Side-chain replacements in a helical minibinder against a Halomonas DinB family protein

The starting design was a 66-residue minibinder that laid two helices against a largely helical surface of its target, a DinB family protein from Halomonas. All structures and outcomes described here come from computation, not measurement.

The target sequence: MAINDKALALEALIEESLHPLAQLRQFLNSLSSHHYQEVLGERKMHTLGKHVRHIIDHYDALLDKDISSFPASLNYENRKRDVALEQSPPLAVEHLRWIECGLQALKQGSASSHLSLTYPDDPTTLTLDSSLERELAFLTSHTIHHMALIGLLAESLGLRVPETFGVHPCTLRHWQRESLETSARSA

The starting binder sequence: NEAKEKFKEIIKALREMYRELFKMSREFMETGNLEEAEALLKMIRKVAEIFEEVLEEKKKAEKKEQ

Folding the sequences together gives this model.
Amino acid sequence: MAINDKALALEALIEESLHPLAQLRQFLNSLSSHHYQEVLGERKMHTLGKHVRHIIDHYDALLDKDISSFPASLNYENRKRDVALEQSPPLAVEHLRWIECGLQALKQGSASSHLSLTYPDDPTTLTLDSSLERELAFLTSHTIHHMALIGLLAESLGLRVPETFGVHPCTLRHWQRESLETSARSA
Amino acid sequence: NEAKEKFKEIIKALREMYRELFKMSREFMETGNLEEAEALLKMIRKVAEIFEEVLEEKKKAEKKEQ
Repeated sequence: MAINDKALALEALIEESLHPLAQLRQFLNSLSSHHYQEVLGERKMHTLGKHVRHIIDHYDALLDKDISSFPASLNYENRKRDVALEQSPPLAVEHLRWIECGLQALKQGSASSHLSLTYPDDPTTLTLDSSLERELAFLTSHTIHHMALIGLLAESLGLRVPETFGVHPCTLRHWQRESLETSARSA
Repeated sequence: NEAKEKFKEIIKALREMYRELFKMSREFMETGNLEEAEALLKMIRKVAEIFEEVLEEKKKAEKKEQ
């Protein structure tokens, strides 16, 4: 019972991760390097590129290692911070595609669900119990939050952003149901 | 079994190829060689496409052994 249910849950969580990543990749396809690197925000600390690279770094932390091995350790604070990913929409687009391929590969693997999360707590570190499923759910939410910020910043640059951009799949399904109901009443 | 190990080796090789092409593309971008960087991005895309095909063939092979 538990093994088949766990495999179905993992597959569903991976599909939820893939949707916003594809959305982000499609947004970046038409984005100029100038807009991608434009410094924004009150403190002049934001660019679209930094937010995209931040999303990428988190998925790289999950996917760069074979997490099917026991024990697996995950540390999101050990990020590469690759400047080229902050500067080039085409490079970010191709790396997002690669991340999507890596997520598809997880669907086929017999990955261990148990993970150890390393959390810095100066001057030491903490080790937290987690699972692949929990981290995938976190990364989907984390990506959605950063995409909402990307959308707001892009709009401040005068760019048009799809209404569904940075919206959780559950919310999108709810909006779709409401739209169909409104259209039926108007017909 | 033997087919599963061969797919694992192929996927490992694809990951290594991706890393090297990504690094080269980044280096060409940093030195202003934008035409070369663009050519490498196209190669990176093809590696991802091959990876997807390998995953599909692995799935078929596992199904056949059942």

On the binder's first helix, Arg15 and Tyr18 lay against the target's Trp98, and Tyr18 also contacted and hydrogen-bonded to the target's His95. Further along, Phe22 sat among the target's Leu85, Leu91 and His95, Arg26 formed a salt bridge with its Asp82, and Met29 rested on its Ser88 and Leu91. The second helix followed the target from Pro90 to Gln108, with the binder's Leu41, Ile44 and Arg45 around Glu94, its Val47 and Phe51 against Trp98, and its Leu55 beside Gln104, Ala105 and Gln108. Each step below made replacements in the running best, initially this design.

The first step changed the binder's Tyr18 to Glu, and the variant's predicted binding fell short of the running best. Glutamate still touched the target's Trp98 but lost both the hydrogen bond and the packing with His95. The pose shifted, and the binder's Phe22 left the target's Leu85. A flexible, charged side chain was probably a poor stand-in for a ring between two target rings.

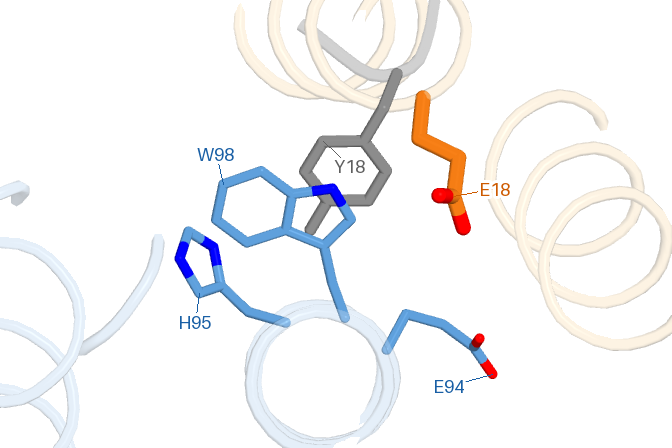
Tyr18 to Glu beside the target's Glu94, His95 and Trp98, with the old side chain in gray, the new one in orange and target residues in blue. These views use one predicted model apiece and draw its polar contacts as dashes; some don't hold up in repeat predictions, and the text doesn't count them.

As for Met29 to Val, the binder ended up binding far better in the prediction. Methionine had touched the target's Ser88 and Leu91, whereas valine touched Ala84 and Ser88. The binder's Arg26 also gained packing against the target's Asp82, and its Glu30 against Ala84. The shorter side chain may have let this end of the helix settle closer. Val29 was carried forward.

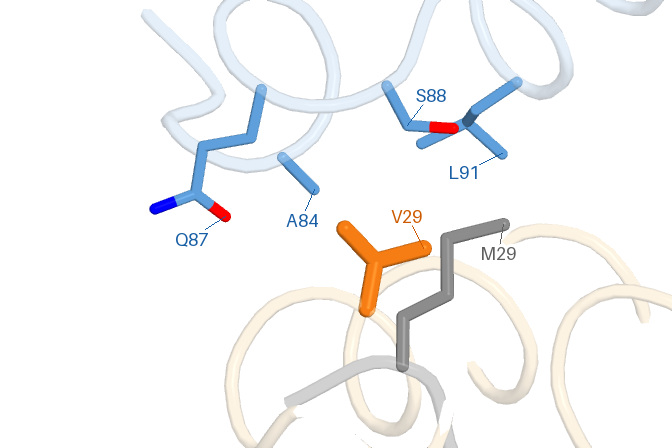
Met29 to Val, with the target's Ala84, Gln87, Ser88 and Leu91.

Changing the binder's Glu30 to Lys rendered it less potent in predicted binding. Both side chains lay against the target's Ala84. With the target's Asp82 nearby, a positive charge might have seemed attractive, but no salt bridge appeared and the contacts did not explain the loss. Glu30 stayed.

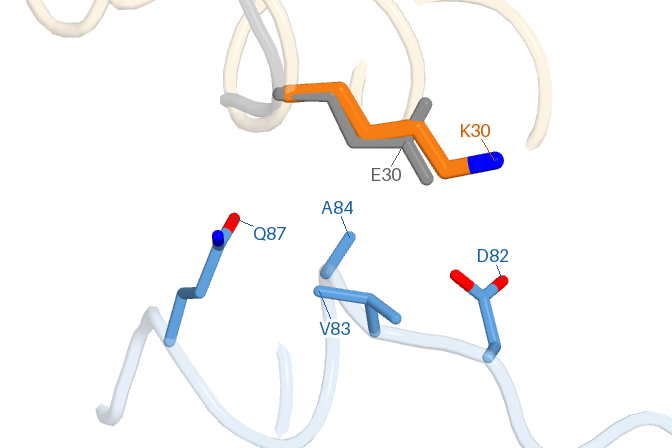
Glu30 to Lys, with the target's Asp82, Val83, Ala84 and Gln87.

Benchmarked against the running best, the Glu62 to Asn variant ranked about equally for computed binding. Glutamate had only grazed the target's Gln108, and asparagine made no lasting contact, so there was apparently little to lose. The replacement was not kept.

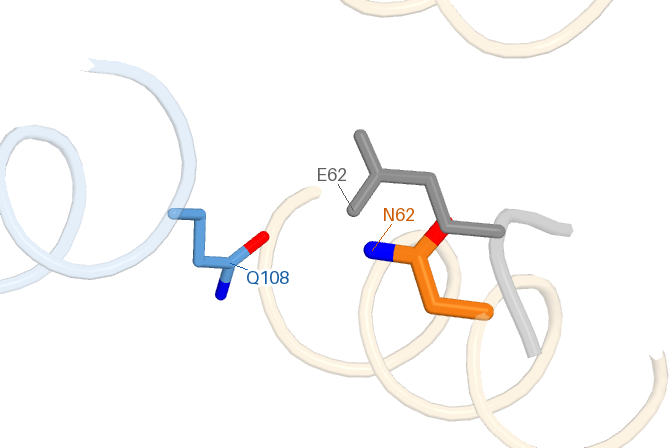
Glu62 to Asn, with the target's Gln108.

In the variant combining Phe51 to Met with Glu62 to Tyr, the modelled interaction was weakened. Methionine kept the phenylalanine's contacts with the target's Trp98 and Cys101 and added Ile67, while Tyr62 found no stable partner. Losing the ring beside Trp98 was a plausible cause, although the two replacements could not be separated. Both were dropped.

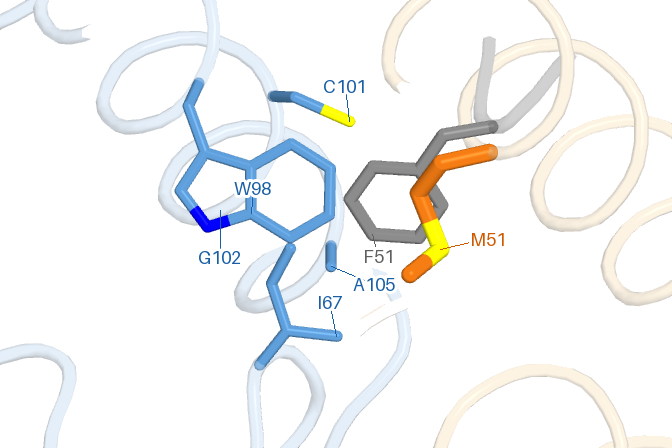
Phe51 to Met, with the target's Ile67, Trp98, Cys101, Gly102 and Ala105.

With Phe51 to Ile alone, the binder was expected to bind much less strongly. The complex could no longer be modelled reliably, so there were no new contacts to compare. Isoleucine is hydrophobic but shorter and branched near the backbone, and it presumably could not cover the target's Trp98 and Cys101 as the flat ring had.

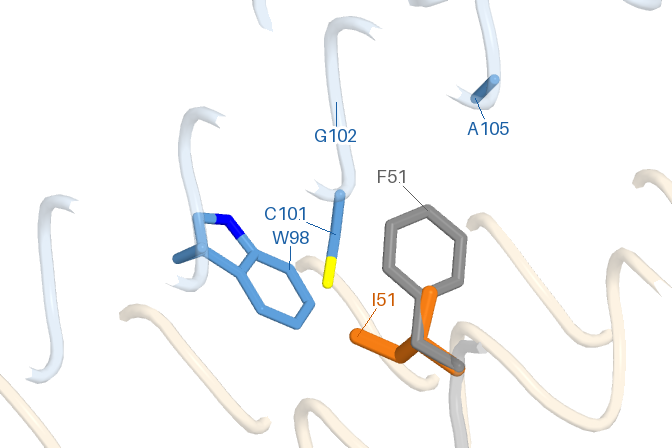
Phe51 to Ile, with the variant overlaid on the earlier design's pose beside the target's Trp98, Cys101, Gly102 and Ala105.

The Phe51 to Tyr variant underperformed the running best in predicted binding. Tyrosine touched the same target residues, Trp98 and Cys101, so the contacts alone gave no reason. Its hydroxyl gained no hydrogen bond and may have been awkward to accommodate in this nonpolar spot. Phe51 remained.

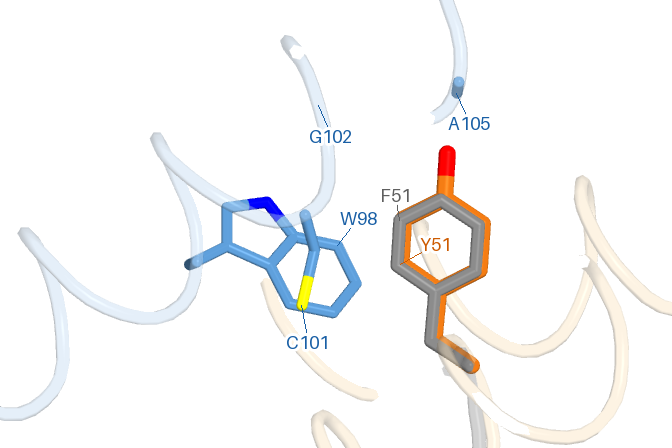
Phe51 to Tyr, with the target's Trp98, Cys101, Gly102 and Ala105.

With Val29 to Arg, modelled binding ended up far worse. Arginine formed a salt bridge with the target's Asp82 but gave up valine's contacts with Ala84 and Ser88. Along the same helix, packing was lost between the binder's Arg26, Phe22 and Tyr18 and the target's Ala84, Leu85 and His95, respectively. As with methionine, a long side chain here seemed to seat the helix less well, and the charge pair did not compensate.

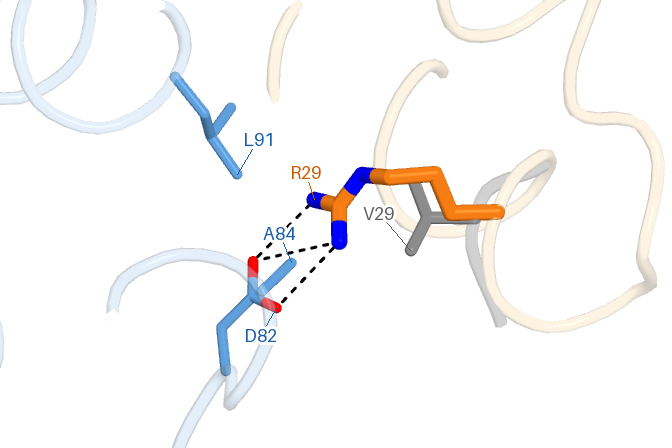
Val29 to Arg, with the old binder overlaid on the new pose beside the target's Asp82, Ala84 and Leu91.

Cutting the binder's Tyr18 to Ala made it much less potent in predicted binding. Alanine retained a contact with the target's Trp98 but none with His95. The binder's Phe22 again left the target's Leu85, this time meeting Glu94 and Trp98. This suggested that tyrosine both engaged His95 and helped keep its neighbor in place.

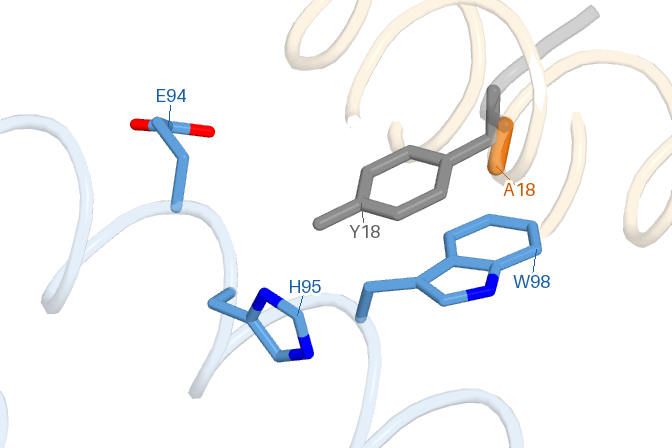
Tyr18 to Ala, with the target's Glu94, His95 and Trp98.

Against the running best, the variant pairing Phe22 to His with Glu62 to Ser ranked far lower for computed binding. No dependable placement of the binder emerged. Phenylalanine had sat against the target's Leu85, Leu91 and His95, while Glu62 was peripheral. A more polar ring beside two leucines was therefore the likelier cause, though this step did not isolate it.

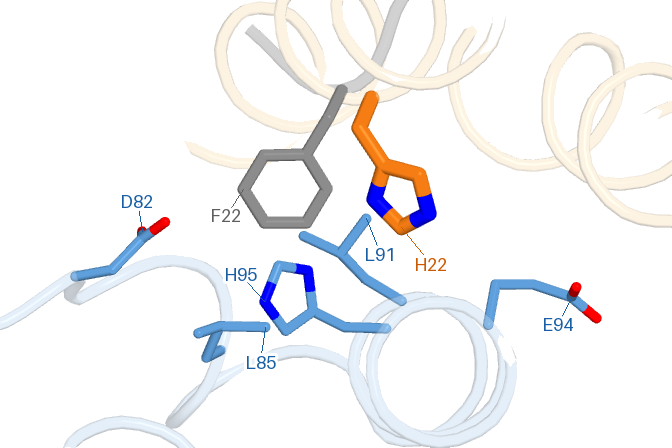
Phe22 to His, with the target's Asp82, Leu85, Leu91, Glu94 and His95.

In the Phe22 to Arg variant, the predicted interaction was greatly weakened. Again the binding mode was uncertain, now from a change at this position alone. The target's leucines probably needed a nonpolar partner, despite the acidic Asp82 nearby. The running best kept Phe22.

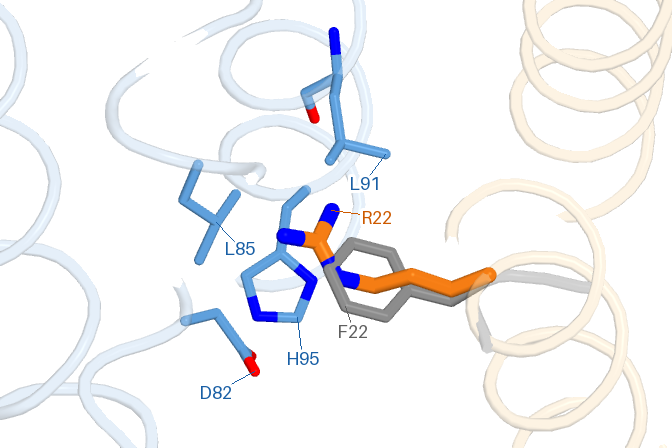
Phe22 to Arg, with the variant overlaid on the earlier design's pose beside the target's Asp82, Leu85, Leu91 and His95.

Given Glu49 to Asp together with Lys58 to Ile, the binder was predicted to bind more strongly. Glu49 had lacked a consistent partner, but aspartate formed a salt bridge with the target's Arg97. Lysine had only brushed the target's Gln108 and Gly109, whereas isoleucine settled against Gln108. The binder's Arg45 gained a backbone hydrogen bond with Arg97 and its Phe51 reached Ala105, although its Leu55 lost hold of Gln108. Either replacement or both could have produced the gain, and both were carried forward.

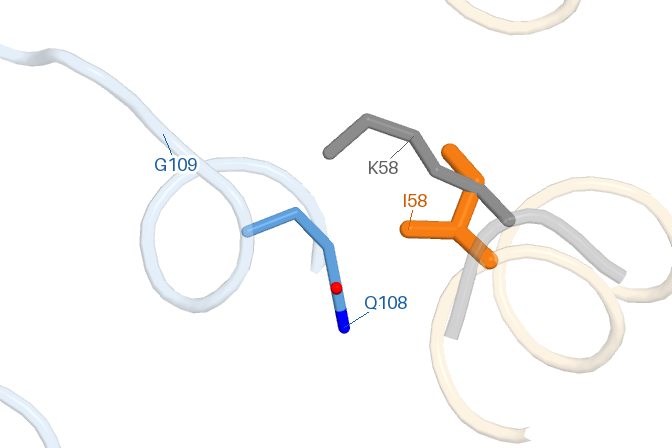
Lys58 to Ile, with the target's Gln108 and Gly109.

The Leu55 to Asn variant trailed the new running best in modelled binding. Leucine had lain across the target's Gln104 and Ala105. Asparagine kept Ala105 and hydrogen-bonded to Gln108 but lost Gln104, and the polar bond was apparently worth less than the nonpolar coverage.

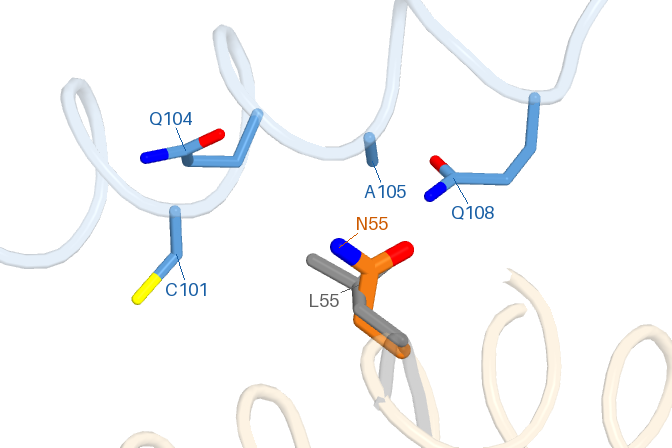
Leu55 to Asn, with the target's Cys101, Gln104, Ala105 and Gln108.

As for Leu55 to Tyr, predicted binding came out far worse. Tyrosine touched the target's Gln104 and Gln108 and hydrogen-bonded to the Gln104 backbone, but left Ala105. The binder's Ile58 lost Gln108, and its Arg45 lost the backbone hydrogen bond with the target's Arg97. The ring may have been too bulky for the helix to lie as before. Leu55 stayed.

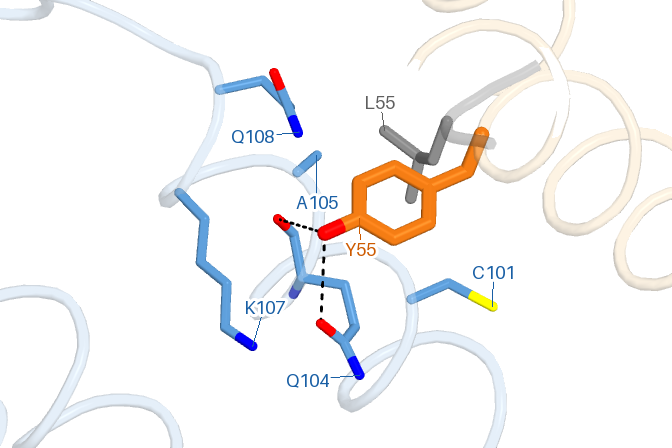
Leu55 to Tyr, with the target's Cys101, Gln104, Ala105, Lys107 and Gln108.

Changing the binder's Leu14 to Phe rendered it far less potent in the prediction. Both side chains only skimmed the target's Trp98, and the differences lay elsewhere. The binder's Ile11 and Arg15 gained contacts, while its Arg45, Phe51 and Leu55 lost ones with the target's Arg97, Ala105 and Gln104, respectively. Perhaps the larger ring disturbed how the two binder helices sat together. Leu14 was retained.

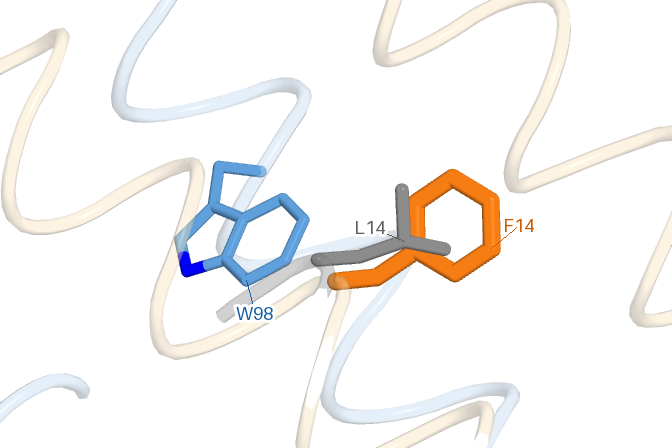
Leu14 to Phe, with the target's Trp98.

Compared with the running best, the Ile11 to Gln variant ranked higher for computed binding. Isoleucine had made no persistent target contact, and glutamine only just reached the target's Gln108, but the binder's Leu55 regained its backbone hydrogen bond with that residue. A polar side chain may have suited this edge better, though such light contact only partly explained the gain. Gln11 was carried forward.

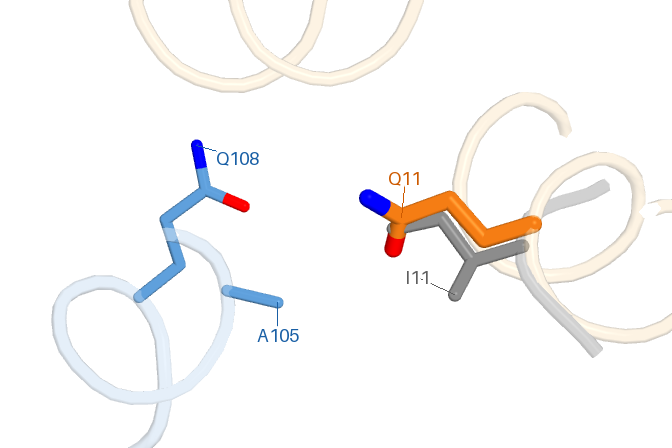
Ile11 to Gln, with the target's Ala105 and Gln108.

In the Tyr18 to Trp variant, the modelled interaction was weakened. Tryptophan lay against the target's His95 and Trp98 but did not make the hydrogen bond to His95, and the binder's Phe22 once more traded the target's Leu85 for Glu94. Glutamate and alanine had shared these losses, suggesting that tyrosine's shape and hydroxyl mattered beyond its being aromatic.

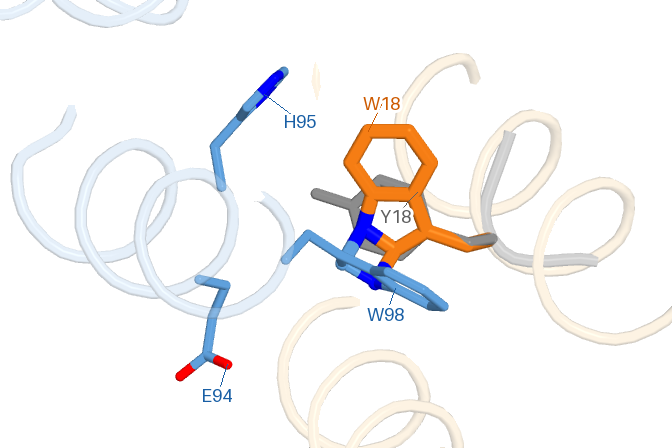
Tyr18 to Trp, with the target's Glu94, His95 and Trp98.

With Ile58 to Met, the binder was expected to bind about as strongly as before. Both side chains rested against the target's Gln108, which seemed to accept either nonpolar shape. Ile58 was kept.

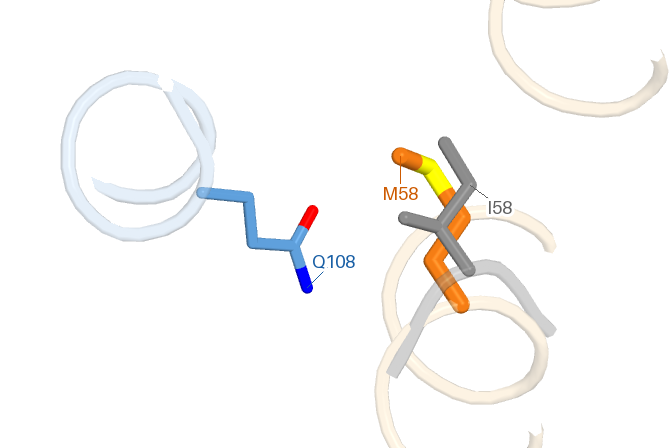
Ile58 to Met, with the target's Gln108.

The best design overall carried Ile11 to Gln, Met29 to Val, Glu49 to Asp and Lys58 to Ile. It was predicted to bind far better than the starting design, with a confidently modelled interface.

Its sequence: NEAKEKFKEIQKALREMYRELFKMSREFVETGNLEEAEALLKMIRKVADIFEEVLEEIKKAEKKEQ

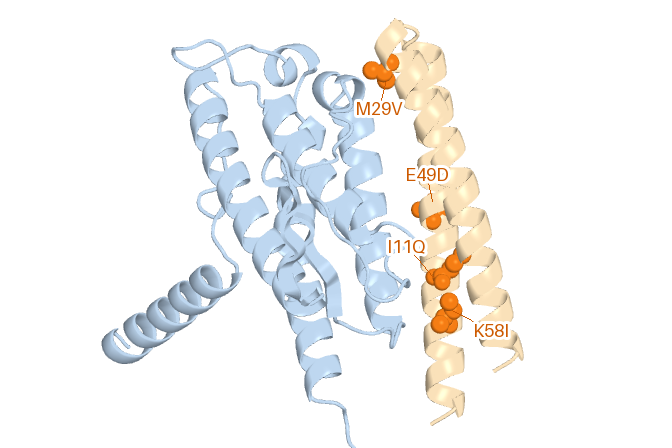
The whole final complex, with the target in pale blue, the binder in pale orange and the side chains that differ from the start as orange spheres.

For this target, the predictions favored a binder built around three aromatic residues: Tyr18 against the target's His95 and Trp98 with a hydrogen bond to His95, Phe22 against its Leu85, Leu91 and His95, and Phe51 against its Trp98 and Cys101. Around them, they favored a compact valine at binder position 29 by the target's Ala84 and Ser88, and leucine at 55 across its Gln104 and Ala105. Aspartate at 49, facing the target's Arg97, and isoleucine at 58, facing its Gln108, were favored as a pair, with methionine an equal alternative at 58. Glutamine was preferred to isoleucine at 11, while 62 appeared to contribute little.

The predictions argued against replacing any of the three aromatics, even with a similar ring, and against long side chains at binder position 29, lysine at 30, phenylalanine at 14, and asparagine or tyrosine at 55. At positions 29 and 55, a new salt bridge or hydrogen bond did not make up for lost packing.